The starting design is a 67-residue minibinder that lays two helices against a putative transcriptional regulator from Deinococcus. The structures and the direction of each binding change come from computation, with no measurement to confirm them.

Target: MRQTLETLDTLIKIDLHSGVPLYLQLAEALKRAIDLGQLQPGDTLPPVRNFASRLRIAPNTIVRAYAALQDAGMIESRAGAGTTITARSHAPPHQHDELLREFRLAATRLLHAGVSTTAMHQELHELESAFKEVSS

Starting design: DDEEEQDRYIEIFERLFELLSELSRAMRRAAGDPEARRELDRRYRAAMRIFDLFLGEFDEFEARARQ

Backbone model:
């Protein structure tokens, strides 16, 4: 616990003024630490309540950050072993599937910020139009 | 009792996280069986929909408890 939190304190830079939800900032910081090898396969992340208490944040922030990392295939839960880094040490995930998971995470961020699905559809429509112009 | 209810939400998260983790491992083991992978992926996405609803409920609980 203490050792893992000290590593994360060194690696996490939280911007309270960015407008980005804290759980997404935490998830991104953890992803970066894994990508850089500072958190390695088999390393254990703290239980939700312990981490929330140490960071002085609400437990659902930790839950959401862990959910994002799980969906990206970067952590997993095993009975008796807690939350551990998998770090994509298996065969590489399909890049298509990974990008769709990242899109879902971004869409979740937009919904939490109060962006309507109508507005999200408009953004996708504009993106499609831009691709058709470039692809012709 | 907000602390006791918070503990119940955390326990539910842990069970859902375990389920999603097991499904992910099963999909990796089924790499050579496209039909099995599609079925496991369908189960994973269904579990994710339940998980997303749970996350929303936990957010609402936390907002009320802070009031």

Along the binder's first helix, D7 forms a salt bridge with target R49, while I10 and F13 rest against target V48. Binder F17 sits among target Q70, I75, E76, S77 and T83, and binder S21, R25 and R28 meet the strand carrying E76 and S77. On the binder's second helix, F51, L55, F58, D59 and E62 follow the target helix running through N60, V63, R64 and A67. Each mutant below makes one replacement in the current lead, the best design so far, which is initially the starting design.

Problem. Is binding predicted to be better after R37Q, in the binder's second helix, or not?

Solution. Not better; it is about unchanged. Neither arginine nor glutamine keeps in contact with the target, so removing this positive charge probably matters little to the interface. The starting design remains the current lead.

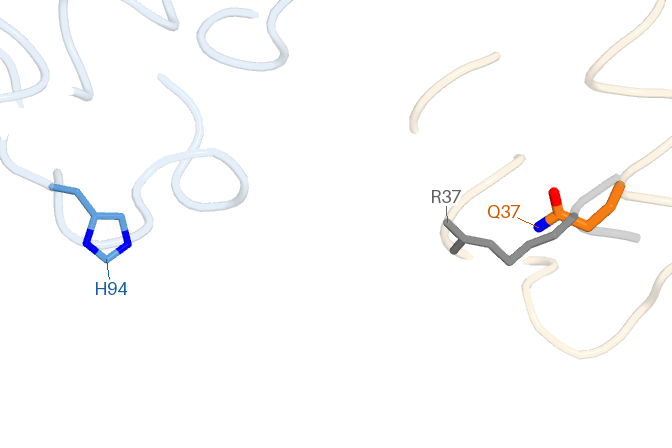
R37Q near target H94, with the old side chain gray, the new one orange and target residues blue. In every panel, a dashed line is a polar contact in that particular model; only those that persist from model to model count as bonds in the text.

Problem. Determine whether predicted binding rises after E62H, in the second helix.

Solution. No, it stays about flat. Glutamate lies against target N60, and histidine touches both N60 and neighboring A58. At target R49, a salt bridge from binder E3 appears as the hydrogen bond from binder Q6 disappears. These changes bring no net gain, and the histidine is not kept.

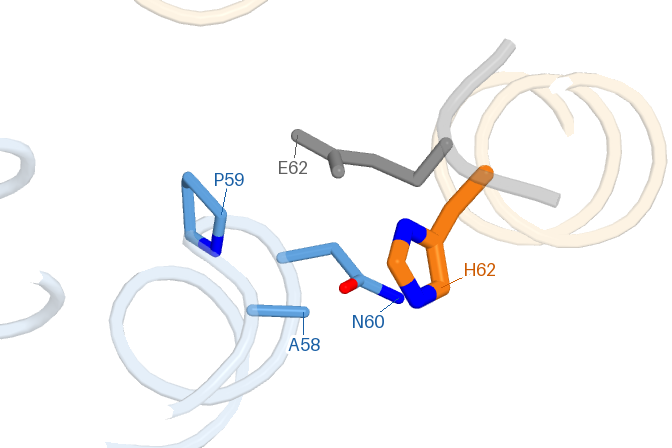
E62H with target A58, P59 and N60.

Problem. How is the first-helix mutant R25Y expected to fare against the current lead?

Solution. It fares far worse. Arginine lies along target E76 and R78, forming a salt bridge with E76 and a hydrogen bond to the backbone of S77. Tyrosine maintains none of this. Arginine's reach and charged tip appear to be worth having, even with the positive target R78 nearby.

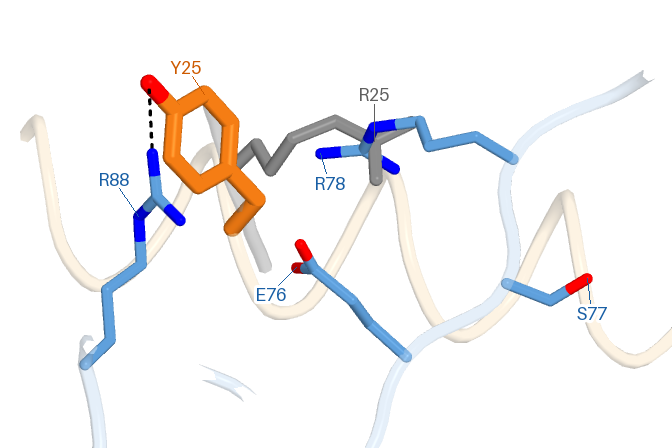
R25Y with target E76, S77, R78 and R88.

Problem. Does F17Y, in the first helix, improve modelled binding, or not?

Solution. It does not; the mutant is far worse. Tyrosine keeps phenylalanine's contacts with target Q70, I75, E76, S77 and T83, and even adds a hydrogen bond to the E76 backbone. The contacts alone do not explain the loss. Possibly this site favors a nonpolar group, and burying a hydroxyl costs more than the new bond repays.

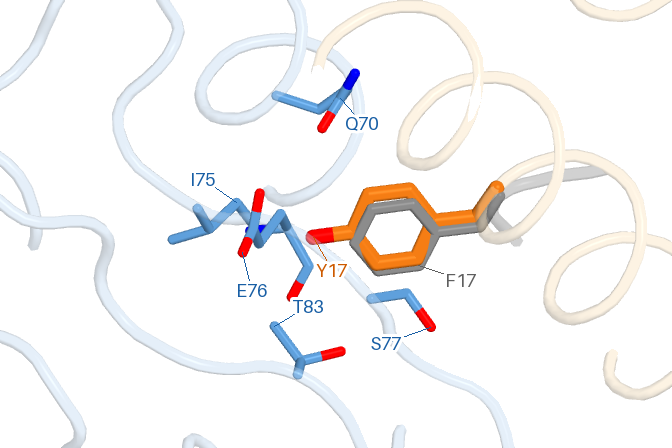
F17Y with target Q70, I75, E76, S77 and T83.

Problem. Determine whether computed binding rises after R25M, in the first helix.

Solution. No, it falls. Methionine still lies along target E76 and R78, but arginine's salt bridge to E76 and hydrogen bond to the S77 backbone are gone. A long, flexible side chain thus seems insufficient without the charged end.

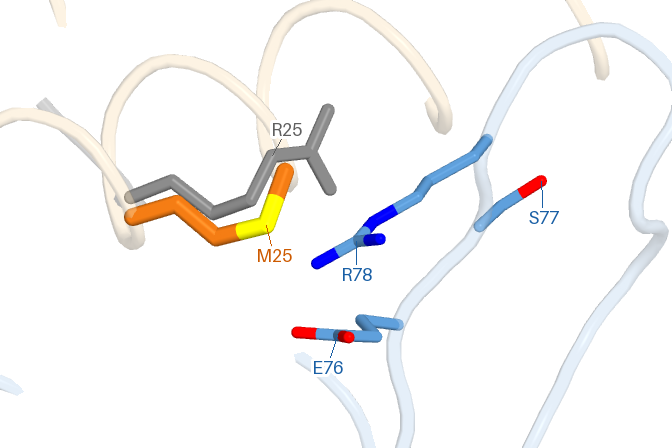
R25M with target E76, S77 and R78.

Problem. How does F58Y, in the second helix, compare with the current lead in predicted binding?

Solution. It fares worse. Phenylalanine touches target N60 and V63, whereas tyrosine retains only N60. Binder F13 also loses target V48 and Y66, and binder F17 rearranges its contacts. The added hydroxyl may suit the nonpolar surface around V63 poorly and unsettle the neighboring rings.

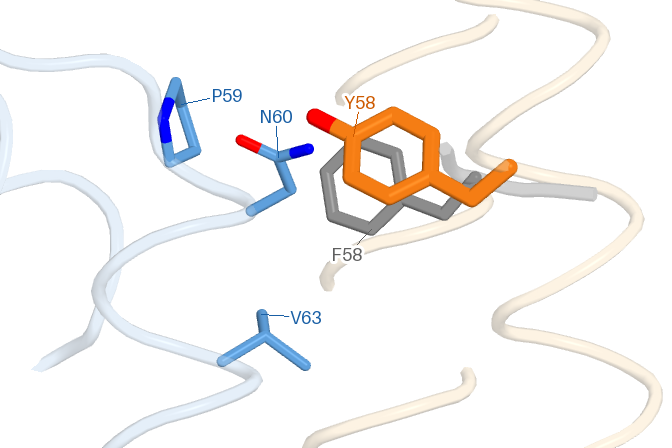
F58Y with target P59, N60 and V63.

Problem. Is binding expected to be better after I10N, in the first helix, or not?

Solution. Not better; it is far worse. Isoleucine rests on target V48, while asparagine only grazes target R49. The binder settles into a different position, with its F13 leaving V48 and its Q6 leaving target R49 and P59. The hydrophobic isoleucine probably anchors this end of the helix in a way a polar amide cannot.

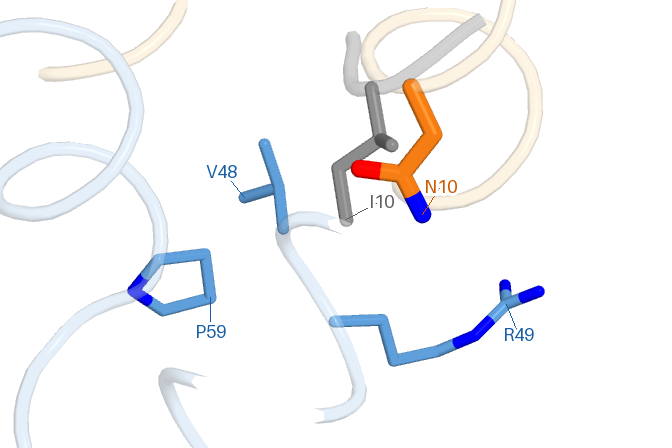
I10N with target V48, R49 and P59.

Problem. Determine whether modelled binding rises after D59S, in the second helix.

Solution. No, it stays about level. Aspartate makes a hydrogen bond to target N60 and a salt bridge with target R64; serine keeps just the hydrogen bond. The salt bridge therefore looks dispensable here, although other changes, including a new hydrogen bond from binder E62 to the N60 backbone, may compensate. The current lead keeps its aspartate.

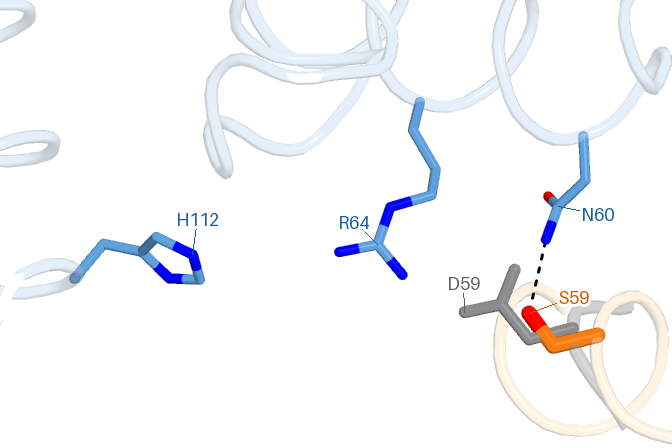
D59S with target N60, R64 and H112.

Problem. How is R25G, in the first helix, predicted to fare against the current lead?

Solution. It fares worse. Glycine gives up all of arginine's contacts with target E76, S77 and R78, and it generally makes helices less stable. All three replacements here lose the salt bridge and the hydrogen bond, a likely common cause. The contacts leave unexplained why tyrosine does worse than having no side chain.

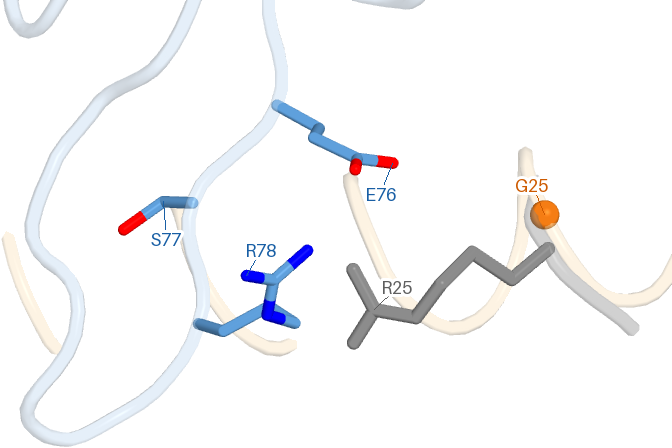
R25G with target E76, S77 and R78.

Problem. Is computed binding better after E62M, in the second helix, or not?

Solution. Better, yes. Glutamate touches only target N60, while methionine also reaches the nonpolar ring of target P59. The gain comes despite binder Q6 losing its hydrogen bond to target R49. Histidine also removed the negative charge without helping, so the hydrophobic contact with P59 is the likelier explanation. This mutant becomes the current lead, and M62 is carried forward.

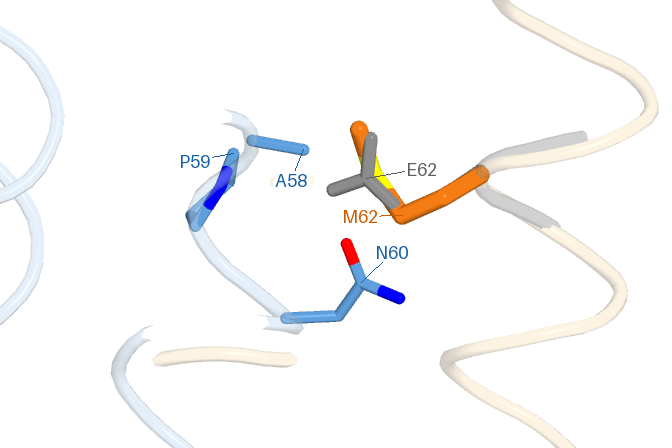
E62M with target A58, P59 and N60.

Problem. Determine whether predicted binding rises after D59A, in the second helix.

Solution. No, it falls. Alanine loses both the salt bridge to target R64 and the hydrogen bond to target N60, which it now merely brushes. Serine kept that hydrogen bond and was tolerated, suggesting that a polar partner for N60 matters more than the charge. The comparison is imperfect, since serine was tried before E62M.

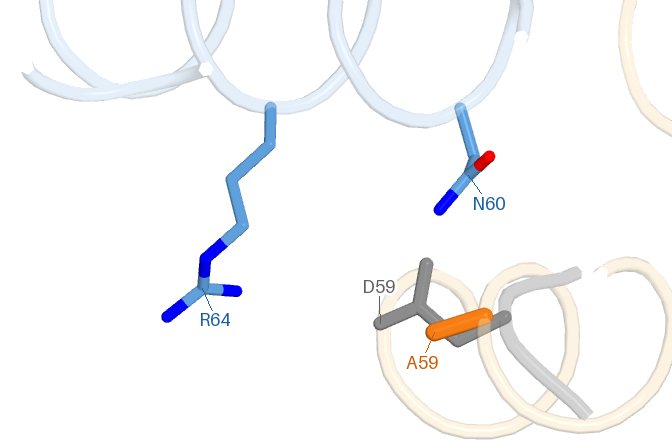
D59A with target N60 and R64.

Problem. How is the first-helix mutant D7R expected to fare against the current lead?

Solution. It fares worse. Aspartate pairs with target R49 in a salt bridge, whereas arginine sets one positive charge beside another. Binder F13 also loses target V48 and Y66. Trading attraction for repulsion is the probable cause.

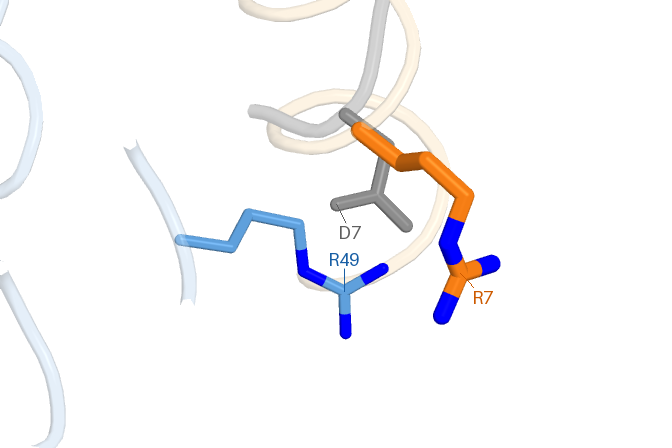
D7R with target R49.

Problem. Does F17K, in the first helix, improve predicted binding, or not?

Solution. It does not; the mutant is far worse. Lysine touches and hydrogen-bonds to target T83 but abandons phenylalanine's contacts with target Q70, I75, E76 and S77. The binder moves on the target, and its Y44 loses a hydrogen bond to Q70. Like the tyrosine result, this suggests a site that wants a nonpolar ring, with a new hydrogen bond offering little compensation.

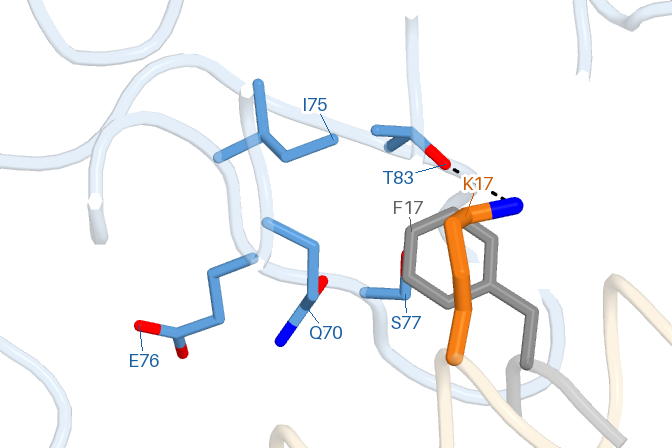
F17K with target Q70, I75, E76, S77 and T83.

Problem. Determine whether computed binding rises after S21N, in the first helix.

Solution. No, it drops. Asparagine preserves serine's contacts with target E76 and S77, including the hydrogen bond to the S77 backbone, and adds one to target Q70. These local contacts do not account for the drop. However, binder F13 loses target V48 and Y66, and binder F17 loses target I75, so the larger side chain may be nudging the helix out of place.

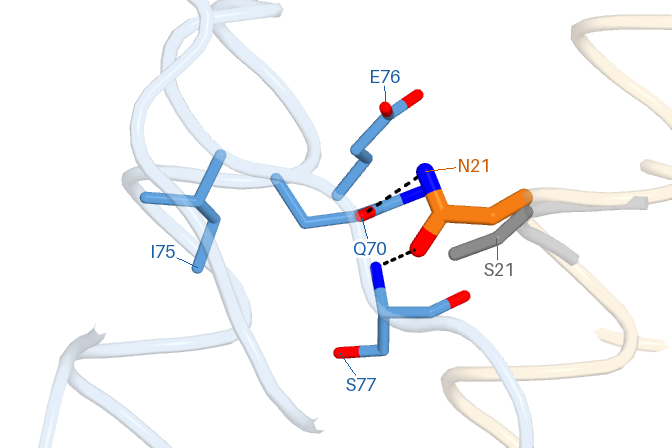
S21N with target Q70, I75, E76 and S77.

Problem. How does M48K, in the second helix, compare with the current lead in modelled binding?

Solution. It fares better. Methionine only skims target Q70 and D71, whereas lysine forms a salt bridge with D71. Target Q70 also changes partners, losing its hydrogen bond with binder Y44 and gaining bonds with binder S21 and the F17 backbone. Supplying a positive partner for the acidic D71 plausibly drives the gain. This mutant, carrying K48 and M62, becomes the current lead.

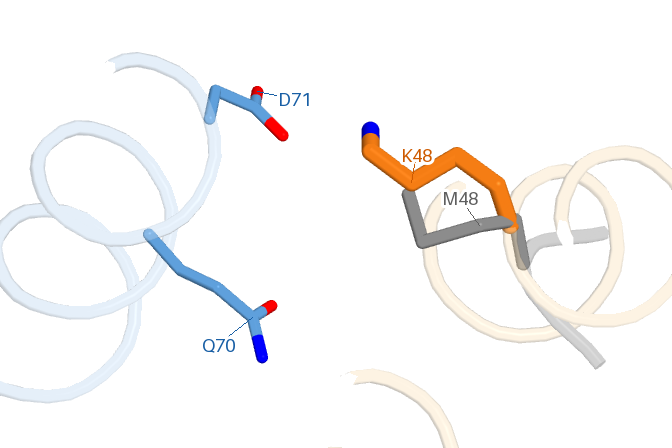
M48K with target Q70 and D71.

Problem. Is binding predicted to be better after Y44R, in the second helix, or not?

Solution. Not better; it is much the same. In the current lead, tyrosine makes only glancing contact with target D71, and arginine finds no lasting partner. With binder K48 already paired to D71, another positive charge may have little to add. The tyrosine stays.

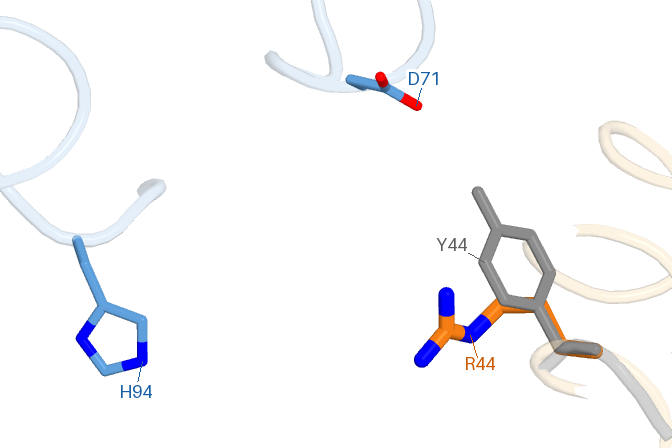
Y44R with target D71 and H94.

Problem. Determine whether modelled binding rises after L53V, in the second helix.

Solution. No, it stays about flat. Neither leucine nor the smaller valine engages the target. Binder E18 loses its hydrogen bond to the backbone of target A79, with no evident cost. The current lead is unchanged.

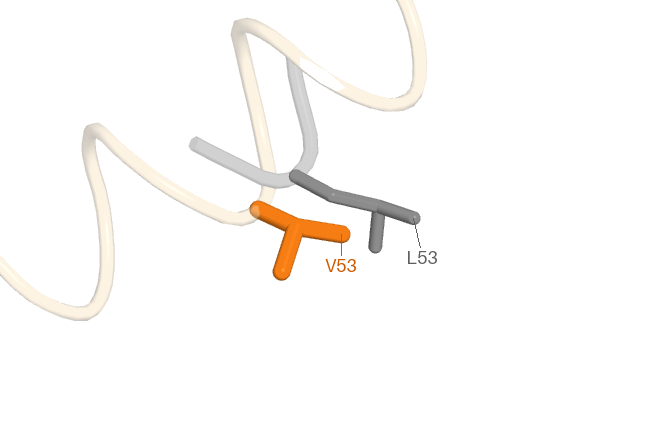
L53V, with no target residue close enough to be drawn.

Problem. How is E18I, in the first helix, expected to fare against the current lead?

Solution. It fares about equally. Glutamate touches target A79 and hydrogen-bonds to its backbone, while isoleucine spreads over target S77, R78 and A79 without that bond. Target Q70 regains its hydrogen bond with binder Y44 and loses those with binder F17 and S21. The gains and losses seem to cancel, and glutamate stays.

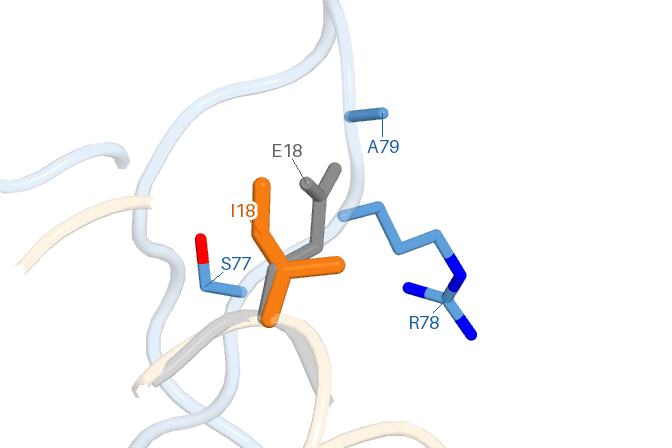
E18I with target S77, R78 and A79.

Problem. Is computed binding better after D41A, in the second helix, or not?

Solution. Not better; it is essentially unchanged. Aspartate lightly brushes target P93 and H94, and alanine settles against H94. Contacts around binder F13 and F17 are reshuffled without a net effect. This position probably contributes little with either side chain, and the replacement is not kept.

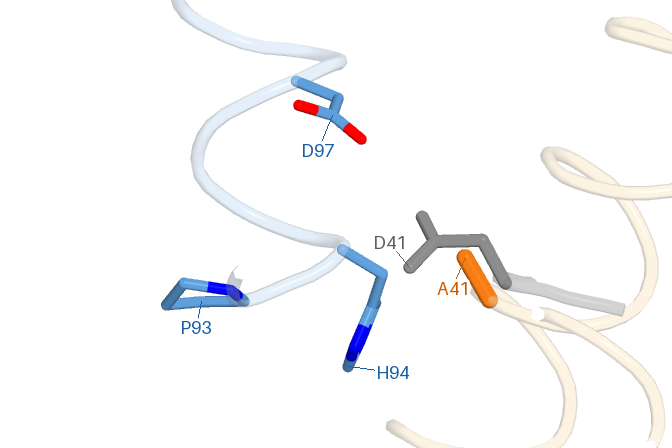
D41A with target P93, H94 and D97.

The best design overall carries E62M and M48K. It is predicted to bind better than the starting design, and its interface is modelled with confidence.

Final design: DDEEEQDRYIEIFERLFELLSELSRAMRRAAGDPEARRELDRRYRAAKRIFDLFLGEFDEFMARARQ

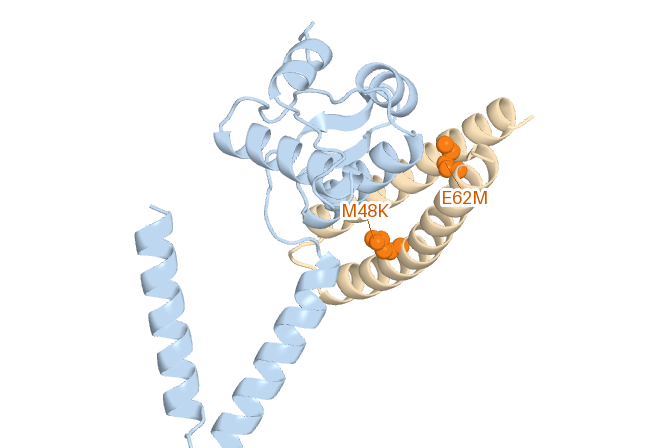
The final complex, with the target pale blue, the binder pale orange and the side chains that differ from the start shown as orange spheres.

The predictions favor a binder with nonpolar anchors: isoleucine at 10 against target V48, phenylalanine at 17 among target Y66, Q70, I75, S77 and T83, and phenylalanine at 58 against target V63. Methionine at 62 extends this nonpolar contact over target P59. Binder F13, F51 and L55 also line the interface, but no mutant tests them.

Around these anchors, the predictions favor matched charges: aspartate at 7 for target R49, arginine at 25 for target E76, and lysine at 48 for target D71. Binder position 21 appears to suit a small serine bonded to the target S77 backbone, and position 59 a side chain that can hydrogen-bond to target N60. Binder positions 18, 37, 41, 44 and 53 tolerate the replacements tried.

The changes they disfavor are polar groups at binder positions 10, 17 and 58, even a single added hydroxyl on either ring, as well as a positive charge facing target R49, a larger side chain at 21, alanine at 59 and loss of the arginine at 25. An extra hydrogen bond is not enough by itself to predict tighter binding.